# Antibody Fv mutations against an acyl-CoA thioesterase

The target is an acyl-CoA thioesterase from Alphaproteobacteria.

Target sequence: MFESQREITVEWGDCDPADIVFYPNYFRWFDAATAHHFKAAGCAKPELIARFGVVGFPMVDTRATFHAPTAHGDDLVIHTRIPRIGRSSFEVEHRLMRGEDLAVEGWETRVLVRRAEGGGLTSCPVPETLREMLGHAS

Starting Fv, with each chain numbered sequentially: VH: EVQLVESGGGLVQPGRSLKLSCLASGSNTNIGTMKWIRQAPGKGLEWVASIFSSGRSTYYADTVKGRFTISRDNARNTLYLQMTSLRSEDTALYYCAAVDPDSASLSLHFWGPGTVVTVSS VL: EIVLTQSPTTMAASPGEKVTLNCLASSSVSQMTWYQQKSGASPKLWIYGTSKLASGVPNRFSGSGSGTSYSLAISSMEAEDVATYYCLHINSNGKATFGAGTKLELK

A model of the two together, with the target as the first chain:
Amino acid sequence: MFESQREITVEWGDCDPADIVFYPNYFRWFDAATAHHFKAAGCAKPELIARFGVVGFPMVDTRATFHAPTAHGDDLVIHTRIPRIGRSSFEVEHRLMRGEDLAVEGWETRVLVRRAEGGGLTSCPVPETLREMLGHAS
Amino acid sequence: EVQLVESGGGLVQPGRSLKLSCLASGSNTNIGTMKWIRQAPGKGLEWVASIFSSGRSTYYADTVKGRFTISRDNARNTLYLQMTSLRSEDTALYYCAAVDPDSASLSLHFWGPGTVVTVSS
Amino acid sequence: EIVLTQSPTTMAASPGEKVTLNCLASSSVSQMTWYQQKSGASPKLWIYGTSKLASGVPNRFSGSGSGTSYSLAISSMEAEDVATYYCLHINSNGKATFGAGTKLELK
Repeated sequence: MFESQREITVEWGDCDPADIVFYPNYFRWFDAATAHHFKAAGCAKPELIARFGVVGFPMVDTRATFHAPTAHGDDLVIHTRIPRIGRSSFEVEHRLMRGEDLAVEGWETRVLVRRAEGGGLTSCPVPETLREMLGHAS
Repeated sequence: EVQLVESGGGLVQPGRSLKLSCLASGSNTNIGTMKWIRQAPGKGLEWVASIFSSGRSTYYADTVKGRFTISRDNARNTLYLQMTSLRSEDTALYYCAAVDPDSASLSLHFWGPGTVVTVSS
Repeated sequence: EIVLTQSPTTMAASPGEKVTLNCLASSSVSQMTWYQQKSGASPKLWIYGTSKLASGVPNRFSGSGSGTSYSLAISSMEAEDVATYYCLHINSNGKATFGAGTKLELK
């Protein structure tokens, strides 16, 4: 199973008046980490379009568990993996680490979409090649 | 591309000090975590120290903890290794290596050619 | 602390032979990184994320494994593949552990 990593330096502007990270910023970081995971797998958005006709993977559901706060001055690493791929959906896991401590866990459910005839977006099956690039055997 | 060039190696006596530098250059100097990796003659690679892109968080191998200090000056794109209380077992080729922050990986993408440190009486 | 044990220490292969190099971790890890080092040169990133080839790495190379057991394979040995190969585990805290290396020679 393929796992990517992303370094995060907490900026002063990421924090609330209590000097800890304002919690919506974790979701912003997780969203970016999912995009970088696809890039690291060799399938950034231009390749998704060109190879598969896939235009995106909108969020269906997301949640997080906050085990410990993080603050300005922290150096963090987000570990991202896709443990499950369904027919047209997939689940993303994020583990935000401060040193050896797990500070925040994130989960996302996303659906792969293509442009429908008539101009809208419709779900589409995850291609076999894309499953393999993401580290899933058929 | 990022290029890394180490300097400051040389012949020193045990117990003395030496400071290594590593200059990062190229068209994109956005560099993530940097590390010092050493290789004794005829031996394998050994991690020495790490410093995060912010310059704040540092980590050391047990064999050098308390004797070596890693630092970076991001304005000058330079990594340093201050070595004190040098021992004969510190003799090695010292590599500067760095994470590509755009790779979504902690793997060391960029490496310099290394600088030789020899510690002998 | 994670210890990486690479085997064999040295391997020789003829052109066209399949080669498999092994890396055993002392406890479970989520992925493995591999470096190629030719004599007199700096290490080059070869495989990351267990199975992803770095830029410029020939498709005859592959990586696999999970848990404690990881491998680098060459489907058909070529003379240019002569090198020492190191596995690497990297922690979130920036600590790293290299294996001792496997020296691959031409038979």

All structures are modeled, and all effects on binding are estimates that no experiment has checked.

## Trial 1: heavy-chain S57W

The mutation is S to W at heavy-chain position 57, where serine lies against target D75 and hydrogen-bonds to it through both backbone and side chain. Predicted affinity is far lower, and the starting design remains the baseline. No reliable pose emerges, but tryptophan probably cannot fit this close polar contact.

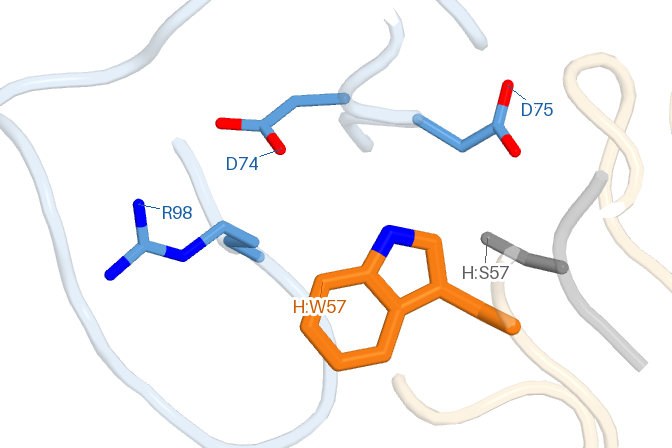
Heavy-chain S to W at position 57, with the old side chain gray, the new one orange, and target D74, D75 and R98 blue. In every panel, a dashed line is a polar contact in that particular model; the description keeps to bonds found in a majority of the models.

## Trial 2: heavy-chain S53R; light-chain G49S, N93R

Heavy-chain S53, hydrogen-bonded to target T9, becomes R. Light-chain G49, which grazes target F2, becomes S, and light-chain N93, which contacts target G99 and hydrogen-bonds to E100, becomes R. The combination underperforms the baseline in silico. Light-chain S49 rests on F2 and R93 forms a salt bridge with E100, while heavy-chain R53 has no stable partner. The new contacts evidently do not suffice, though no single mutation can be blamed.

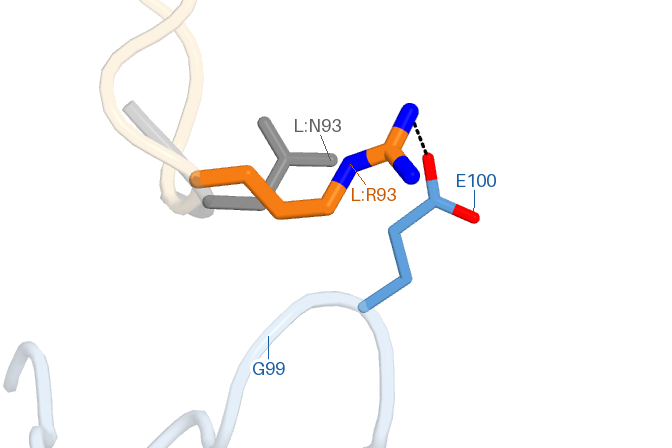
Light-chain N to R at position 93, with target G99 and E100.

## Trial 3: light-chain G94Q

G changes to Q at light-chain position 94, which has no lasting target contact. This is predicted to be advantageous and becomes the baseline. The glutamine only brushes target E7 and V77, and heavy-chain L106 stops packing against E7, so the contacts do not readily explain the gain.

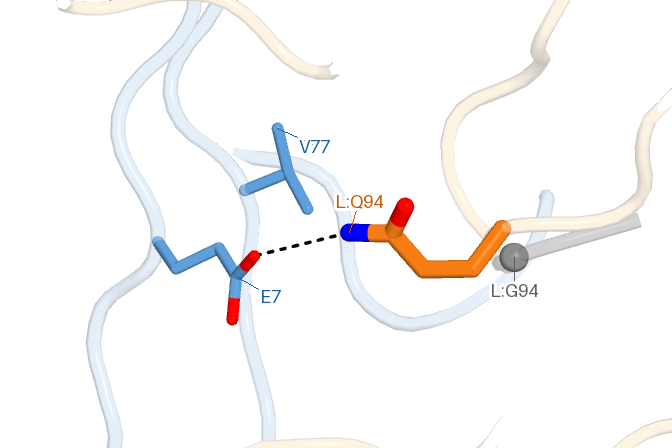
Light-chain G to Q at position 94, with target E7 and V77.

## Trial 4: heavy-chain T33S, S53R; light-chain N91G

Heavy-chain T33, whose backbone and side chain hydrogen-bond to target E7, becomes S. Heavy-chain S53, now only skimming target E7 and T9, becomes R, and light-chain N91, without a stable contact, becomes G. The result is a better predicted binder, and all three mutations carry forward. Heavy-chain S33 keeps both bonds and L106 regains its packing against E7, while the other two new residues hold no contact. A smaller hydroxyl side chain may leave more room around E7, but its contribution is not isolated.

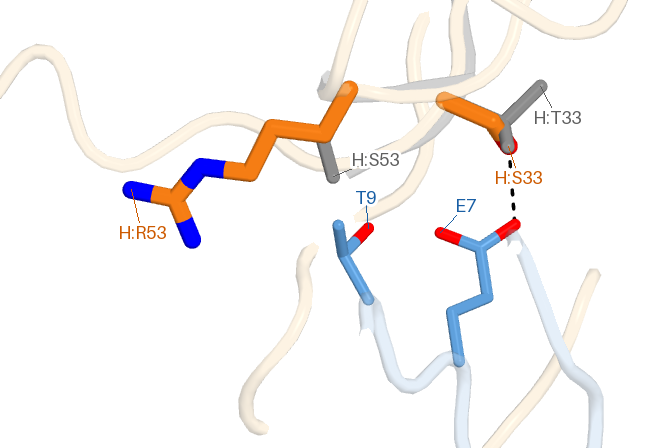
Heavy-chain T to S at position 33 and S to R at position 53, with target E7 and T9.

## Trial 5: heavy-chain G32A

The mutation is G to A at heavy-chain position 32, in marginal contact with target E7. It is expected to reduce affinity and is dropped. Alanine adds no real contact, and heavy-chain L106 loses its packing against E7, although light-chain S92 gains contacts with target H79 and G99. The added methyl may disturb the fit near E7.

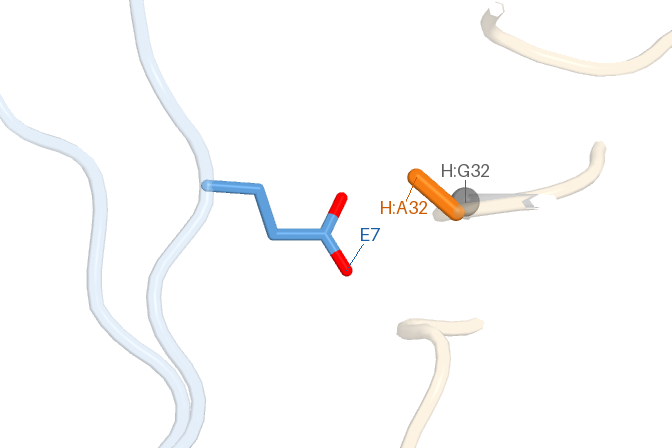
Heavy-chain G to A at position 32, with target E7.

## Trial 6: heavy-chain S57R; light-chain S30I, N93H

Heavy-chain S57 becomes R, light-chain S30 becomes I, and light-chain N93 becomes H. The old residues hydrogen-bond to target D75, E3 and E100, respectively. Predicted affinity is lower than the baseline's. Light-chain H93 preserves the E100 contacts, and I30 trades its bond for packing. Heavy-chain R57 leaves D75 and lies against target R98. Lost bonds and repulsion between the arginines plausibly outweigh the new bonds that neighboring residues make to D75 and E3.

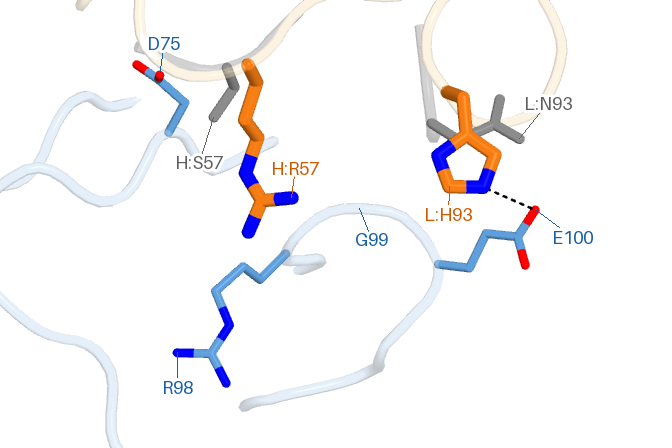
Heavy-chain S to R at position 57 and light-chain N to H at position 93, with target D75, R98, G99 and E100.

## Trial 7: heavy-chain N30G; light-chain Q31M, S92H

Heavy-chain N30, which lacks a stable contact, becomes G. Light-chain Q31, hydrogen-bonded to target Q5, becomes M, and light-chain S92, bonded to target H79 and touching M97, becomes H. The set is predicted to be strongly damaging. Methionine lies against target E3 and Q5, and histidine against H79 and M97, but both hydrogen bonds disappear. Packing seems a poor substitute at these polar sites.

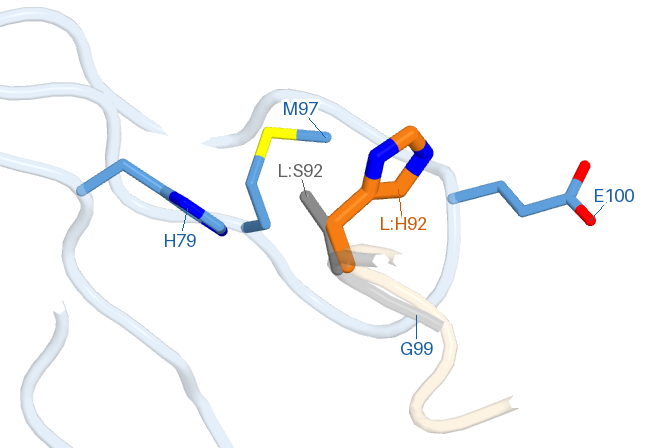
Light-chain S to H at position 92, with target H79, M97, G99 and E100.

## Trial 8: heavy-chain P101I, L106F; light-chain N93Q

Heavy-chain P101, which grazes target R6, becomes I. Heavy-chain L106, nestled against target Q5, E7 and V77 with a backbone bond to Q5, becomes F. Light-chain N93, bonded to target E100, becomes Q. This is a far poorer predicted binder than the baseline. Heavy-chain positions 104 to 106 all lose their backbone bonds to Q5, I101 only brushes target H36, and light-chain Q93 touches E100 without bonding. The aromatic ring may push CDR-H3 off the target strand.

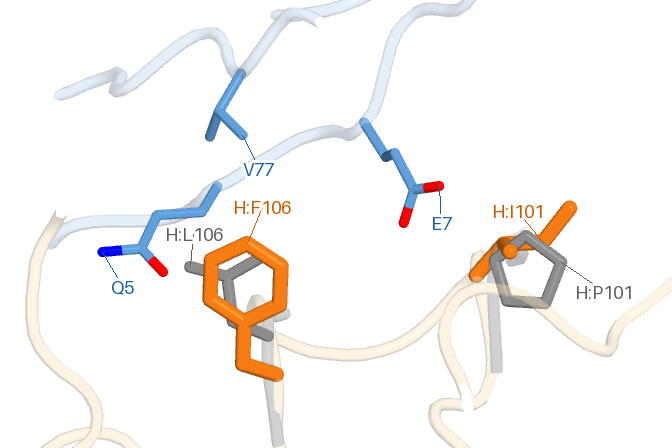
Heavy-chain L to F at position 106 and P to I at position 101, with target Q5, E7 and V77.

## Trial 9: heavy-chain S33A, L106Y; light-chain Q31N

Heavy-chain S33, bonded to target E7, becomes A, and heavy-chain L106, against target Q5, E7 and V77, becomes Y. Light-chain Q31, bonded to Q5, becomes N. Predicted affinity is much lower. Alanine keeps only the backbone bond to E7, asparagine no longer reaches Q5, and tyrosine loses V77. Heavy-chain positions 105 and 106 also lose their bonds to Q5. These losses likely outweigh gains such as a salt bridge from heavy-chain R56 to target D75.

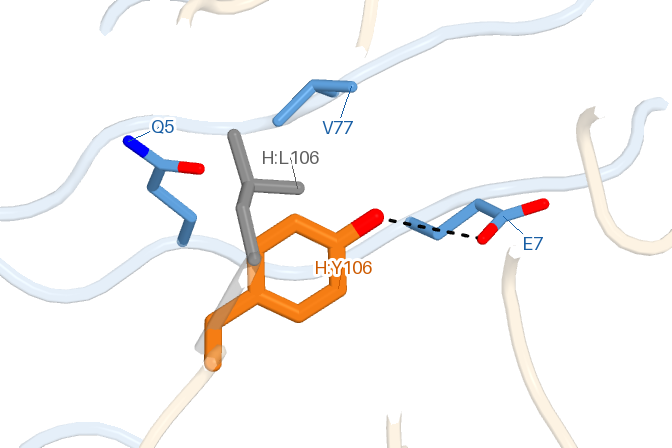
Heavy-chain L to Y at position 106, with target Q5, E7 and V77.

## Trial 10: heavy-chain F52I

F changes to I at heavy-chain position 52, where the ring covers target E7, D75 and V77. The mutation is expected to reduce affinity sharply. The modeled complex is too uncertain to assign contacts, but a smaller, branched side chain probably cannot span the two strands as the flat ring does.

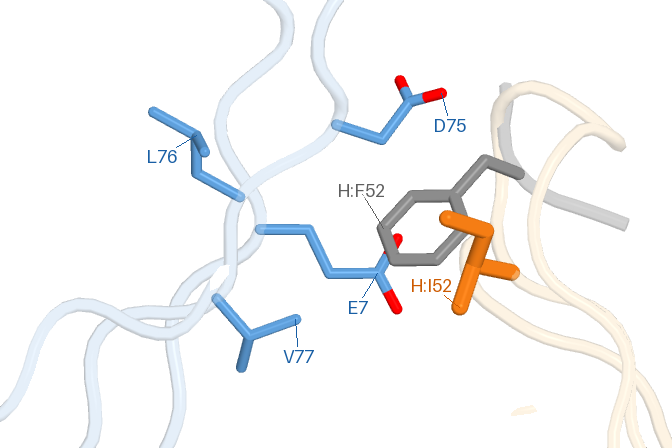
Heavy-chain F to I at position 52, with target E7, D75, L76 and V77.

## Trial 11: heavy-chain Y59F, D102E, L106F

The heavy-chain mutations are Y to F at position 59, D to E at position 102, and L to F at position 106. Y59 grazes target G99, D102 grazes target H36 and K39, and L106 sits against target Q5, E7 and V77. The design underperforms badly in silico. F59 has no stable contact and E102 just reaches K39. F106 retains the packing, yet heavy-chain positions 105 and 106 lose backbone bonds to Q5, as does S33 to E7. Extra bulk again appears to misalign the backbone.

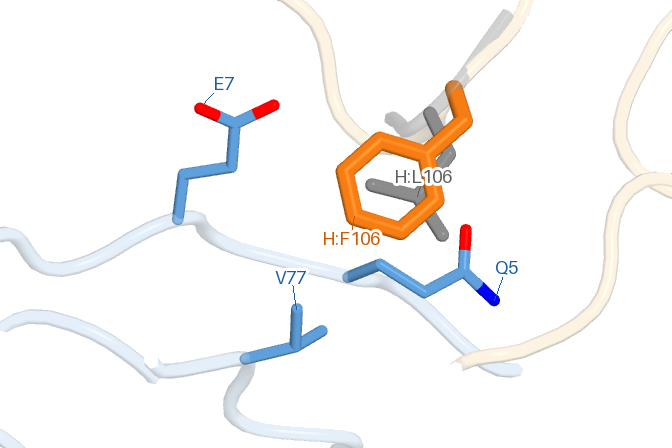
Heavy-chain L to F at position 106, with target Q5, E7 and V77.

## Trial 12: heavy-chain S33N

The mutation is S to N at heavy-chain position 33, which bonds to target E7 through backbone and hydroxyl. It is predicted to be severely damaging. Asparagine makes neither bond, and heavy-chain S105 and L106 lose theirs to target Q5. The larger amide seems to fit poorly enough to unsettle CDR-H3 too.

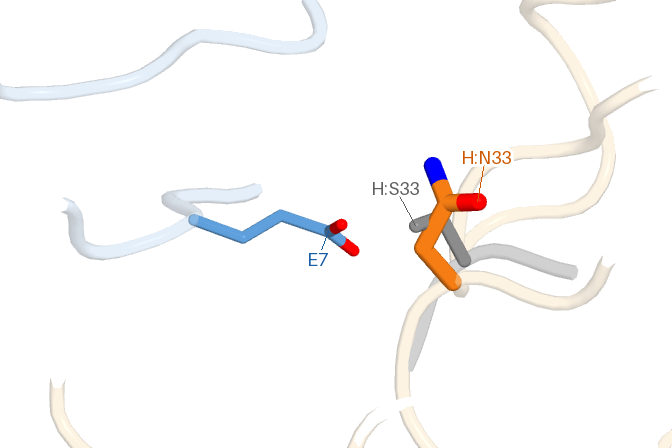
Heavy-chain S to N at position 33, with target E7.

## Trial 13: heavy-chain Y59R; light-chain Q31A, S92G

Heavy-chain Y59, lightly touching target G99, becomes R. Light-chain Q31 and S92, hydrogen-bonded to target Q5 and H79, become A and G, respectively. Predicted affinity is far lower than the baseline's. Arginine stays peripheral, both light-chain bonds vanish, and heavy-chain L106 loses its Q5 bond and its packing against target V77. The polar light-chain residues may help hold CDR-H3 in place.

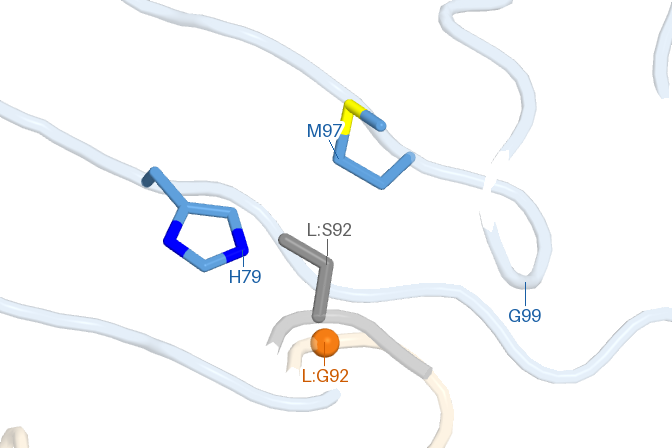
Light-chain S to G at position 92, with target H79, M97 and G99.

## Trial 14: heavy-chain S103R, S107A; light-chain A96I

Heavy-chain S103, which skims target A40, becomes R. Heavy-chain S107 and light-chain A96, neither in lasting contact with the target, become A and I. The design outperforms the baseline in silico and replaces it. Arginine still only skims A40 and the other two gain no partner, so the contacts leave the improvement unexplained.

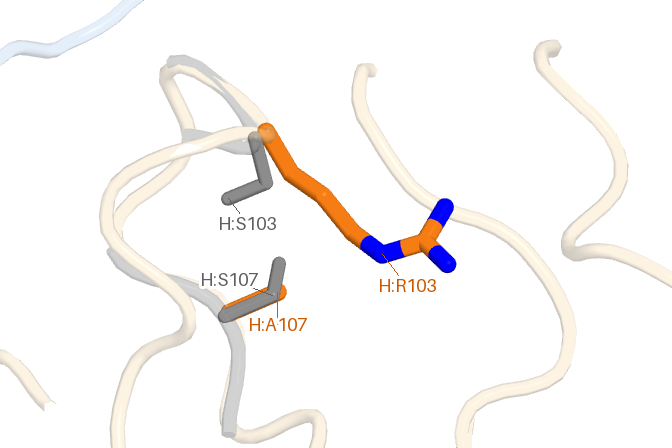
Heavy-chain S to R at position 103 and S to A at position 107, with no target residue near enough to draw.

## Trial 15: heavy-chain G32V

G changes to V at heavy-chain position 32, which lightly touches target E7. The variant is a much poorer predicted binder. Valine remains marginal to E7, and despite some new packing elsewhere, heavy-chain L106 loses its bond to target Q5 and its contact with V77. Together with the alanine result, this suggests that the loop needs glycine's small size or flexibility.

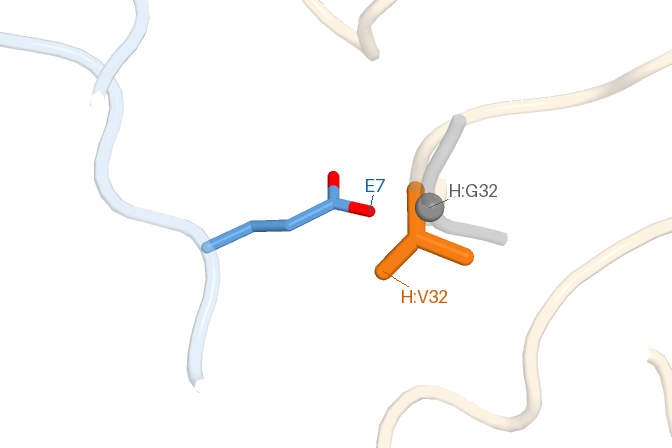
Heavy-chain G to V at position 32, with target E7.

## Final design

The best design comes from trial 14, with a confidently modeled interface and far higher predicted affinity than the start. It carries heavy-chain S33, R53, R103 and A107, and light-chain G91, Q94 and I96.

Final sequences: VH: EVQLVESGGGLVQPGRSLKLSCLASGSNTNIGSMKWIRQAPGKGLEWVASIFRSGRSTYYADTVKGRFTISRDNARNTLYLQMTSLRSEDTALYYCAAVDPDRASLALHFWGPGTVVTVSS VL: EIVLTQSPTTMAASPGEKVTLNCLASSSVSQMTWYQQKSGASPKLWIYGTSKLASGVPNRFSGSGSGTSYSLAISSMEAEDVATYYCLHIGSNQKITFGAGTKLELK

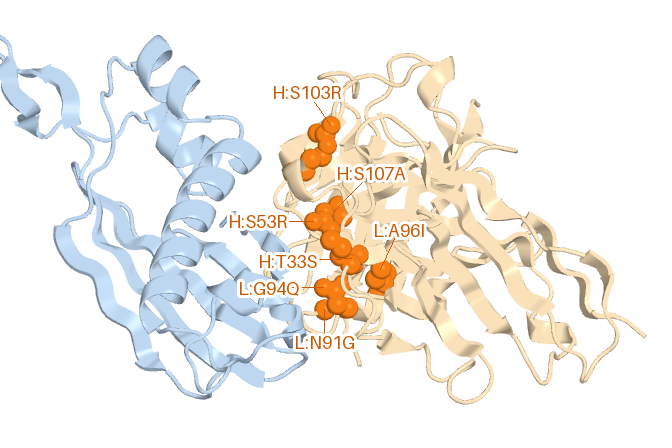
The final complex, with the target pale blue, the binder pale orange, and side chains that differ from the start as orange spheres.

## What the predictions favor

The predictions favor a close fit to the target strands bearing Q5, E7, D75 and V77. Heavy-chain positions 104 to 106 bond to Q5 through their backbone, an arrangement that leucine at 106 supports and that every design with an aromatic residue there disrupts. Other heavy-chain preferences are glycine at 32, a small hydroxyl side chain at 33 for E7, phenylalanine at 52 over D75 and V77, and serine at 57, which joins S54 in bonding to D75.

Light-chain Y48 and K52, never varied, bond to the target backbone around A40 and A41, and light-chain N93 bonds to target E100. Keeping light-chain Q31 and S92 also appears favorable, although they change only in combinations and are not prominent contacts in the final model.

The models disfavor added bulk at heavy-chain positions 32, 33, 57 and 106, trading hydrogen bonds for packing, and probably positive charge beside target R98. The predicted gains come mostly from mutations with little direct target contact, in designs that leave the central hydrogen bonds intact.